The target is a secretion protein from Mycobacteriaceae.

Target sequence: MLSEINATRAASGCGPVAPNPQLTASAARHANDMLRSGVQAHTGSDGSSVVQRVTDAGYTSFEDLGEIVFWANGPGGSPAAAVNWWMNSPGHRAVITDCGMTDAGFSAVRSGSMLTVAGDFAKR

Starting nanobody (VHH), numbered sequentially along the chain: QLQLVESGGGLVQAGGSLRLSCTASGSAYSMGWFRQGPGKEREFVAVINVRSGTTYYVDSVKGRFTISRDNAKNTLYLQMNSLKSEDTAVYYCAASLGEGAIKFYWGKGTRVTVSS

All structures here are computer models, and the effects on binding are predicted from their interfaces, not measured.

Round 1 makes the change E99N in the starting binder, where Glu99 hydrogen-bonds through its backbone to the target's His42. The variant comes out ahead in the prediction and becomes the reference, the design on which further changes are made and against which they are compared. Asn99 holds no consistent contact with the target, and the binder's Thr54 stops packing against the target's Gly47, so the contacts do not explain the gain.

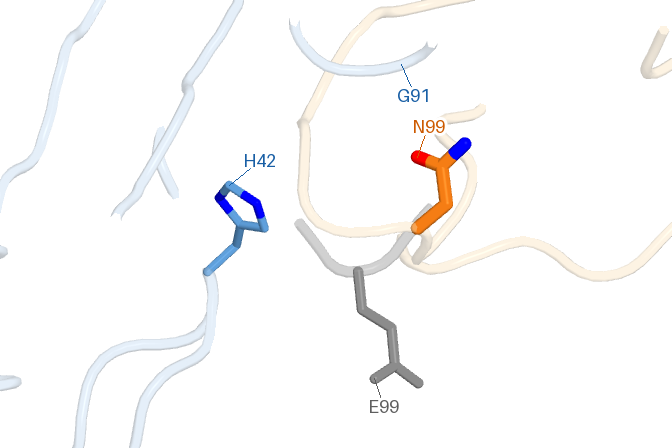
E99N beside the target's His42 and Gly91, with the old side chain in gray, the new one in orange and target residues in blue. Each close-up shows one of several predicted models, with close polar atoms joined by dashes; some don't hold up in repeat predictions, and the text doesn't count them.

Round 2 tries V47I/N49D/G100L/I102R. In the reference, Val47 grazes the target's Ser49 and Val51, Asn49 hydrogen-bonds to its Thr43, and the Gly100 backbone bonds to its His42. The binder's Ile102 lies against the target's His42 and Glu67 and pairs backbone to backbone with the latter. The prediction puts this variant far behind. It cannot be placed reliably on the target, leaving no new contacts to read. Arginine may fit poorly in the space Ile102 fills, but any of the changes could be responsible.

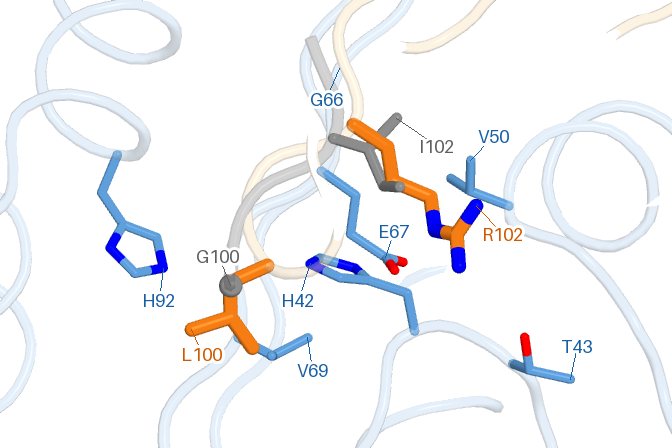
I102R and G100L among the target's His42, Val50, Glu67 and His92.

Round 3 combines Y29D/Y56V/A101S/I102G. The binder's Tyr29 rests on the target's His42 and hydrogen-bonds to the His42–Thr43 loop, while Tyr56 covers Gln52 and Thr55 of a target helix and bonds to Thr55. Ala101 touches the target's His92, and Ile102 its His42 and Glu67. The result comes out far behind, with no dependable binding mode. Removing both aromatic rings and the isoleucine side chain plausibly strips away too much packing surface.

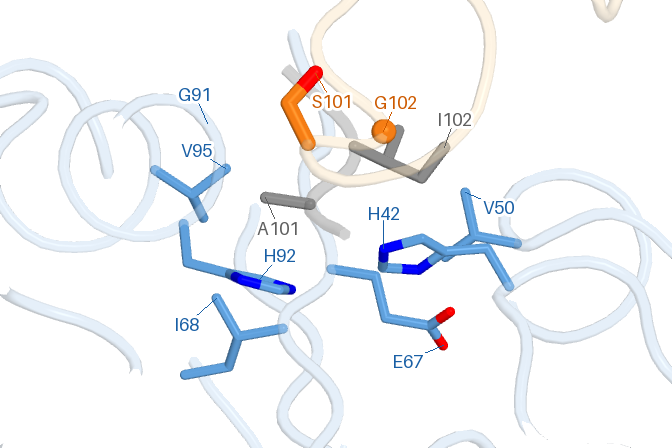
A101S and I102G near the target's His42, Glu67 and His92.

In round 4 the changes are Y29F/A101R/K103H. Tyr29 bonds to the target's His42–Thr43 loop and Ala101 meets its His92; the binder's Lys103 leans on the target's Ala94 and forms a salt bridge with its Asp98. This design falls far behind in the prediction, and its position on the target is uncertain. Phenylalanine lacks the tyrosine hydroxyl, arginine needs much more room than alanine, and a mostly neutral histidine is a poor salt-bridge partner. Each could contribute.

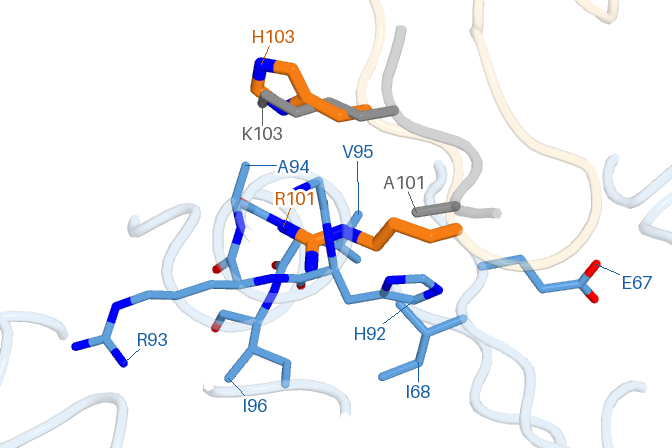
A101R and K103H, overlaid on the reference pose, near the target's Glu67, His92 and Ala94.

Round 5 introduces Y29G/Y56N/G100R/F104L. The binder's Tyr29 and Gly100 engage the target's His42 loop, Tyr56 lies on its Gln52 and Thr55, and Phe104 sits against its nonpolar Val51 and Leu65. The reference stays far ahead. No trustworthy complex emerges for the variant; losing tyrosines at separate parts of the interface is a reasonable suspect, though the round isolates nothing.

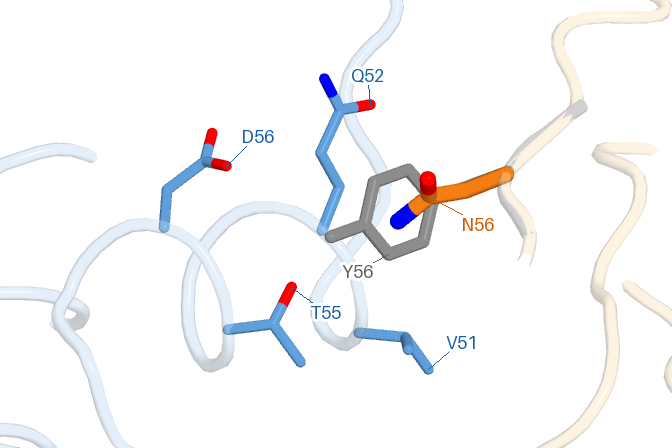
Y56N, overlaid on the reference pose, by the target's Val51, Gln52, Thr55 and Asp56.

Round 6 tests Y29N/N49R/F104L. Both Tyr29 and Asn49 of the binder hydrogen-bond to the target's Thr43, and Phe104 covers the target's Val51 and Leu65. In the prediction the variant trails by a wide margin and has no well-defined placement. Replacing both partners of Thr43 may disrupt the fit around that loop, but the share of each change is unknown.

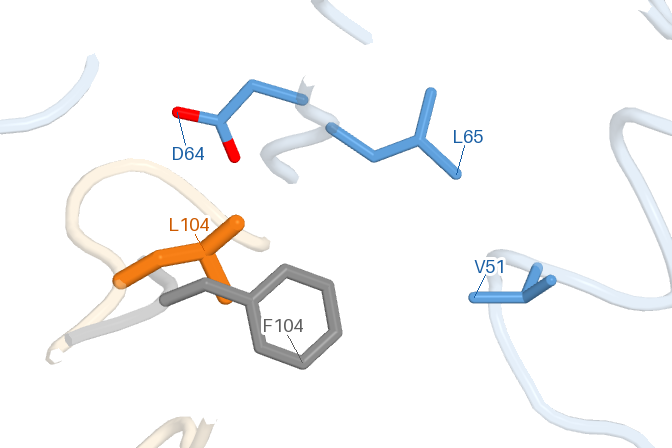
F104L, overlaid on the reference pose, by the target's Val51, Asp64 and Leu65.

Round 7 brings in A28T/N49M/G100E. The binder's Ala28 has no regular partner, Asn49 bonds to the target's Thr43, and Gly100 reaches the target's His42 through its backbone. This combination comes out ahead in the prediction and is carried forward as the reference, along with E99N.

Thr28 still makes no lasting contact, and Met49 trades the hydrogen bond for packing against the target's Ser49. Glu100 makes backbone hydrogen bonds to the target's His42 and His92, rests against His92, and bonds to the target's Ser89 and Gly91 backbone. The binder's Phe34 also picks up the target's Glu63. A carboxylate generally suits the start of a helix, where Gly91 and His92 lie, but the gain cannot be assigned to any one change.

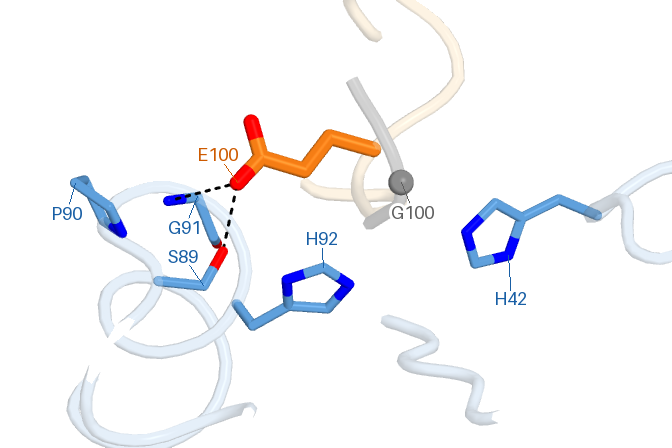
G100E with the target's His42, Ser89, Gly91 and His92.

Round 8 makes the single change F104E, at a ring that lies against the target's Val51 in the current reference. The variant comes out far behind in the prediction, and no convincing pose is found. The likely reason is that a charged group is costly to bury against valine. The target's nearby Asp64 may also repel it.

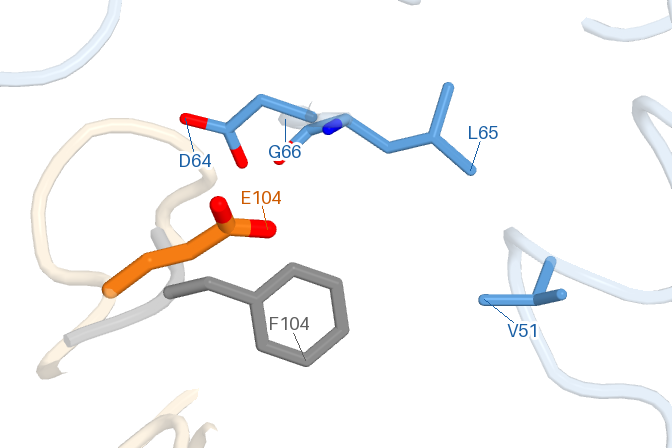
F104E, overlaid on the reference pose, near the target's Val51, Asp64 and Leu65.

Round 9 applies Y29N/M49E/I102V/F104M. Tyr29 contacts the target's His42 and Thr43, Met49 its Ser49, Ile102 its His42 and Glu67, and Phe104 its Val51. The prediction leaves this design well behind the reference, without a reliable bound arrangement. The changes at 102 and 104 keep nonpolar character, so the lost ring at 29 or the new charge at 49 may matter more, although small packing losses could also add up.

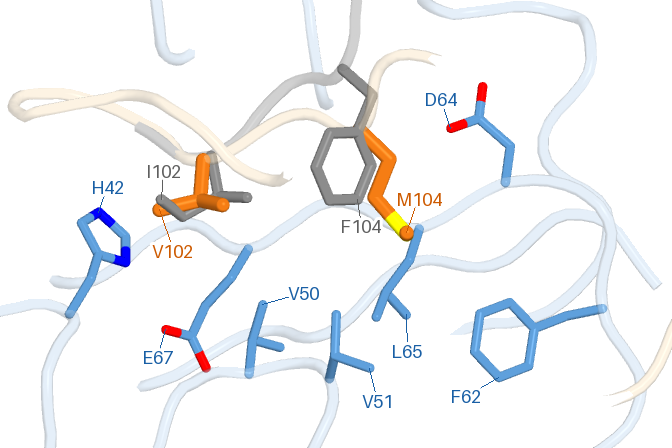
I102V and F104M among the target's His42, Val51, Leu65 and Glu67.

Round 10 tries T54R/E100G/K103R/F104L. The binder's Thr54 just brushes the target's Gly47, and Glu100 spans the target's His42 and Ser89–His92 stretch. Lys103 meets the target's Ala94 and Asp98, and Phe104 its Val51. The variant lands far behind, and the model cannot settle where it sits. Glycine at 100 was workable in earlier references and arginine keeps the charge at 103, so the old contacts offer no clear explanation.

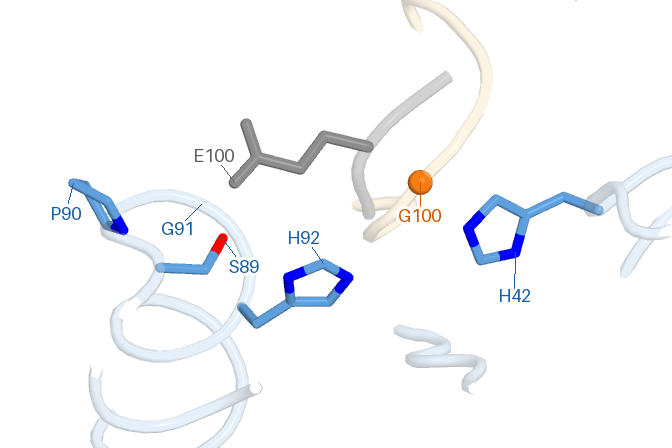
E100G beside the target's His42, Ser89, Gly91 and His92.

For round 11 the set is V47L/N99S/E100N/I102N. Val47 lightly touches the target's Ser49 and Val51, and Asn99 skims its His42. Glu100 bonds around the target's His42 and His92, and Ile102 lies on its His42 and Glu67. The predicted result is far behind, with no credible docking. Putting polar asparagine in the isoleucine's packing site is one plausible cause, untested on its own.

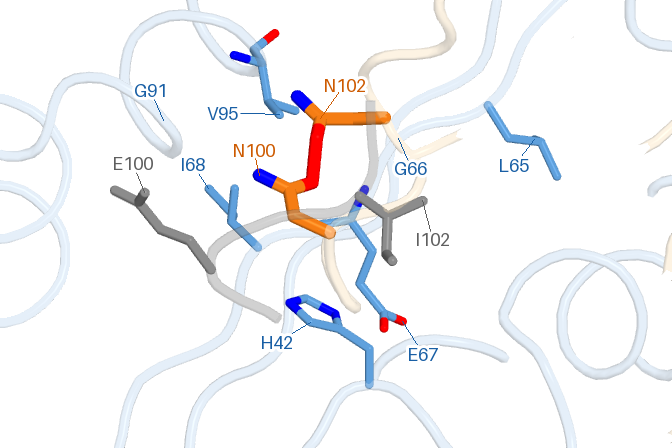
I102N and E100N, overlaid on the reference pose, near the target's His42, Glu67 and Gly91.

Round 12 takes F104L alone, replacing the ring that contacts the target's Val51. It comes out about level in the prediction, and the reference keeps Phe104. Leu104 makes only glancing contact with the target's Asp64 and Leu65. Set beside F104E, this suggests that the position needs a nonpolar side chain more than an aromatic one. It also implies that F104L by itself does not account for rounds 5, 6 and 10.

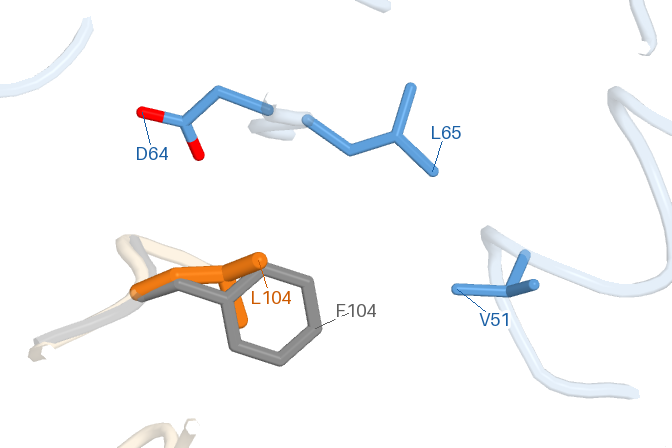
F104L with the target's Val51, Asp64 and Leu65.

Round 13 tests E100Y. Besides its backbone bonds to the target's His42 and His92, Glu100 packs against His92 and bonds to the target's Ser89 and Gly91. Tyrosine comes out behind in the prediction and is dropped. Tyr100 retains only the backbone bonds to the histidines. The lost contacts need not be the cause, since a bulky ring may simply be awkward to accommodate at the start of this helix.

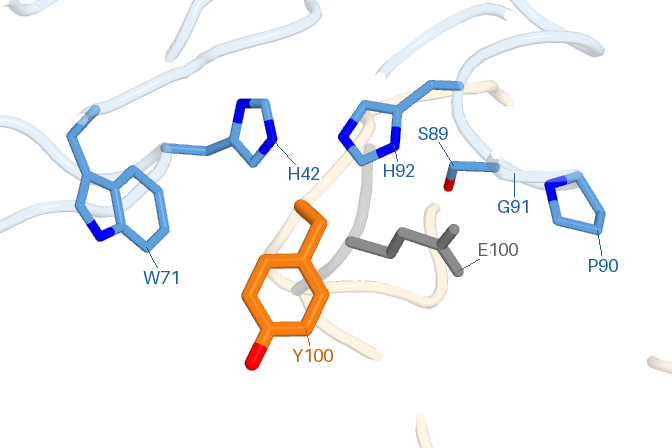
E100Y near the target's His42, Trp71, Ser89 and His92.

Round 14 combines T54Y/E100T/A101N. Thr54 lies at the edge of contact with the target's Gly47, Glu100 bonds to its His42 and Ser89–His92 stretch, and Ala101 sits against its His92. The design drops far behind in the prediction and yields no interface firm enough to interpret. A branched residue at 100 next to a larger one at 101 might distort the binder's loop, but the tyrosine at 54 cannot be excluded.

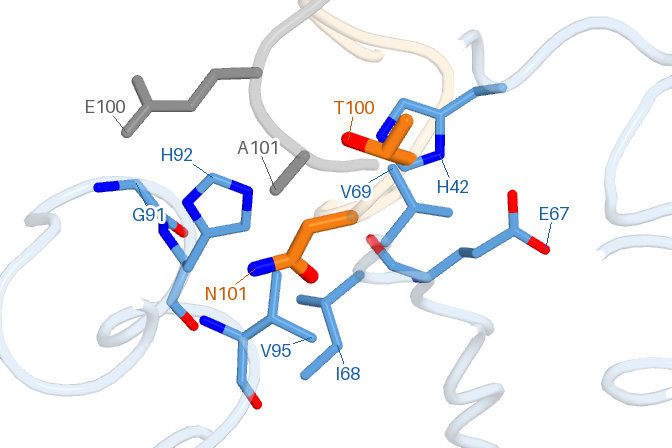
E100T and A101N, overlaid on the reference pose, near the target's His42, Glu67 and His92.

Round 15 isolates E100N, again replacing the glutamate that reaches the target's His42, Ser89, Gly91 and His92. The prediction is roughly a tie, so Glu100 stays. Asn100 keeps just the backbone bonds to the histidines, and the binder's Tyr56 loses contact with the target's Val51. Asparagine gives up the same contacts at 100 as tyrosine without the penalty, which suggests that size and backbone fit matter more here than glutamate's charge or extra bonds.

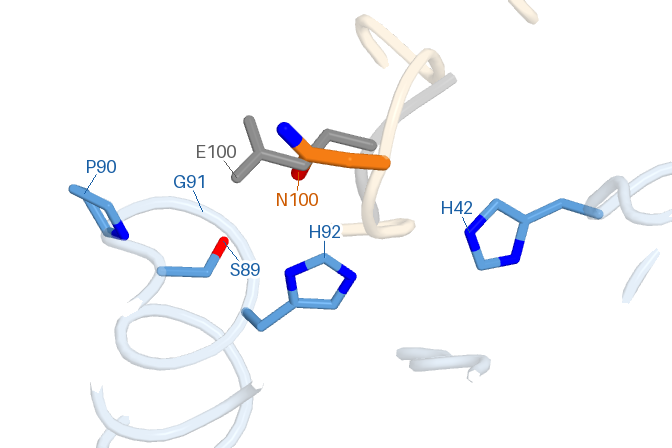
E100N with the target's His42, Ser89, Gly91 and His92.

Round 16 makes R51S/T54M/S96T/G98D. Of these binder residues, only Thr54 has even a faint regular contact, with the target's Gly47. The variant comes out ahead in the prediction and becomes the reference.

Met54 now packs against Gly47, while the binder's Ser51, Thr96 and Asp98 have no stable partners on the target. Its Asn99 gains packing on the target's Ala41 and a hydrogen bond to the His42 backbone. In exchange, Met49 eases off the target's Ser49 and Glu100 loses its bond to the target's Gly91. The longer reach of methionine may help, as may a reshaping of the binder's loop by the changes at 96 and 98; the round does not separate them.

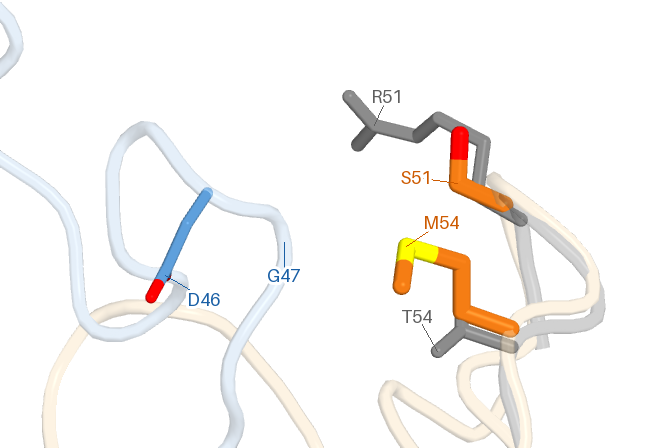
T54M and R51S near the target's Asp46 and Gly47.

Round 17 tests M49S, at a methionine that now only grazes the target's Thr43 and Ser49. The prediction places the variant behind, and Met49 is retained. The new serine has no persistent contact, and an added backbone hydrogen bond from the binder's Arg42 to the target's Glu63 does not make up the difference. Methionine probably fills useful space even when its contacts look light.

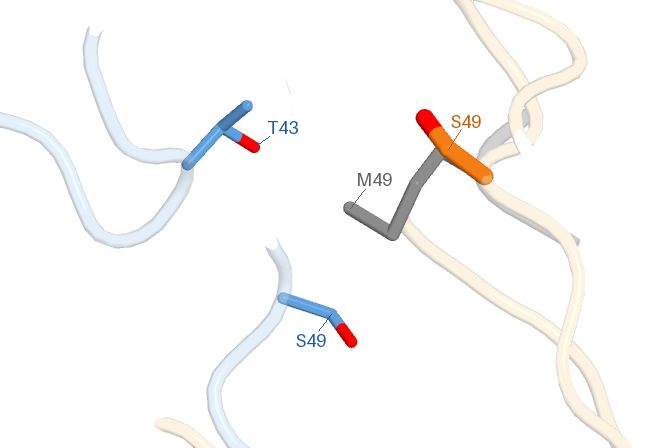
M49S beside the target's Thr43 and Ser49.

The best design is the reference from round 16, which carries A28T/N49M/R51S/T54M/S96T/G98D/E99N/G100E. It comes out far ahead of the starting nanobody in the prediction, and its interface is modelled with confidence.

Final sequence: QLQLVESGGGLVQAGGSLRLSCTASGSTYSMGWFRQGPGKEREFVAVIMVSSGMTYYVDSVKGRFTISRDNAKNTLYLQMNSLKSEDTAVYYCAATLDNEAIKFYWGKGTRVTVSS

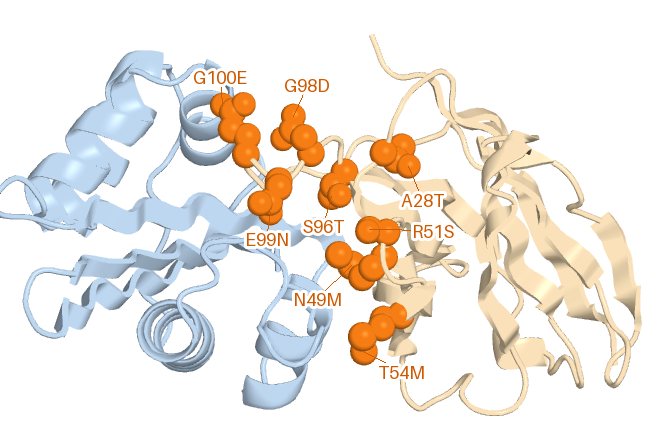
The final complex, with the target in pale blue, the binder in pale orange and the side chains that differ from the start as orange spheres.

The predictions favor a binder whose residues 99–102 lay their backbone along the target's His42, His92 and Glu67. Asparagine is preferred to glutamate at 99, and glutamate or asparagine to tyrosine at 100. Position 104 calls for a nonpolar side chain, phenylalanine or leucine, near the target's Val51 and Leu65. Methionine does better than serine at 49, and methionine at 54 reaches the target's Gly47, though its own contribution is not isolated.

The favored designs also keep Tyr29 on the target's His42–Thr43 loop, Tyr56 on its Val51–Thr55 helix, a small Ala101 against its His92, Ile102 on its His42 and Glu67, and Lys103 paired with its Asp98. These residues change only in groups, all of which fall far behind, so keeping them is prudent even though none is shown to be essential. The binder's Phe34, Phe44 and Trp106, never varied, add aromatic packing around the target's Phe62–Asp64 stretch. The predictions argue against a negative charge at 104, a bulky ring at 100, a very short side chain at 49, and replacing several established contact residues at once.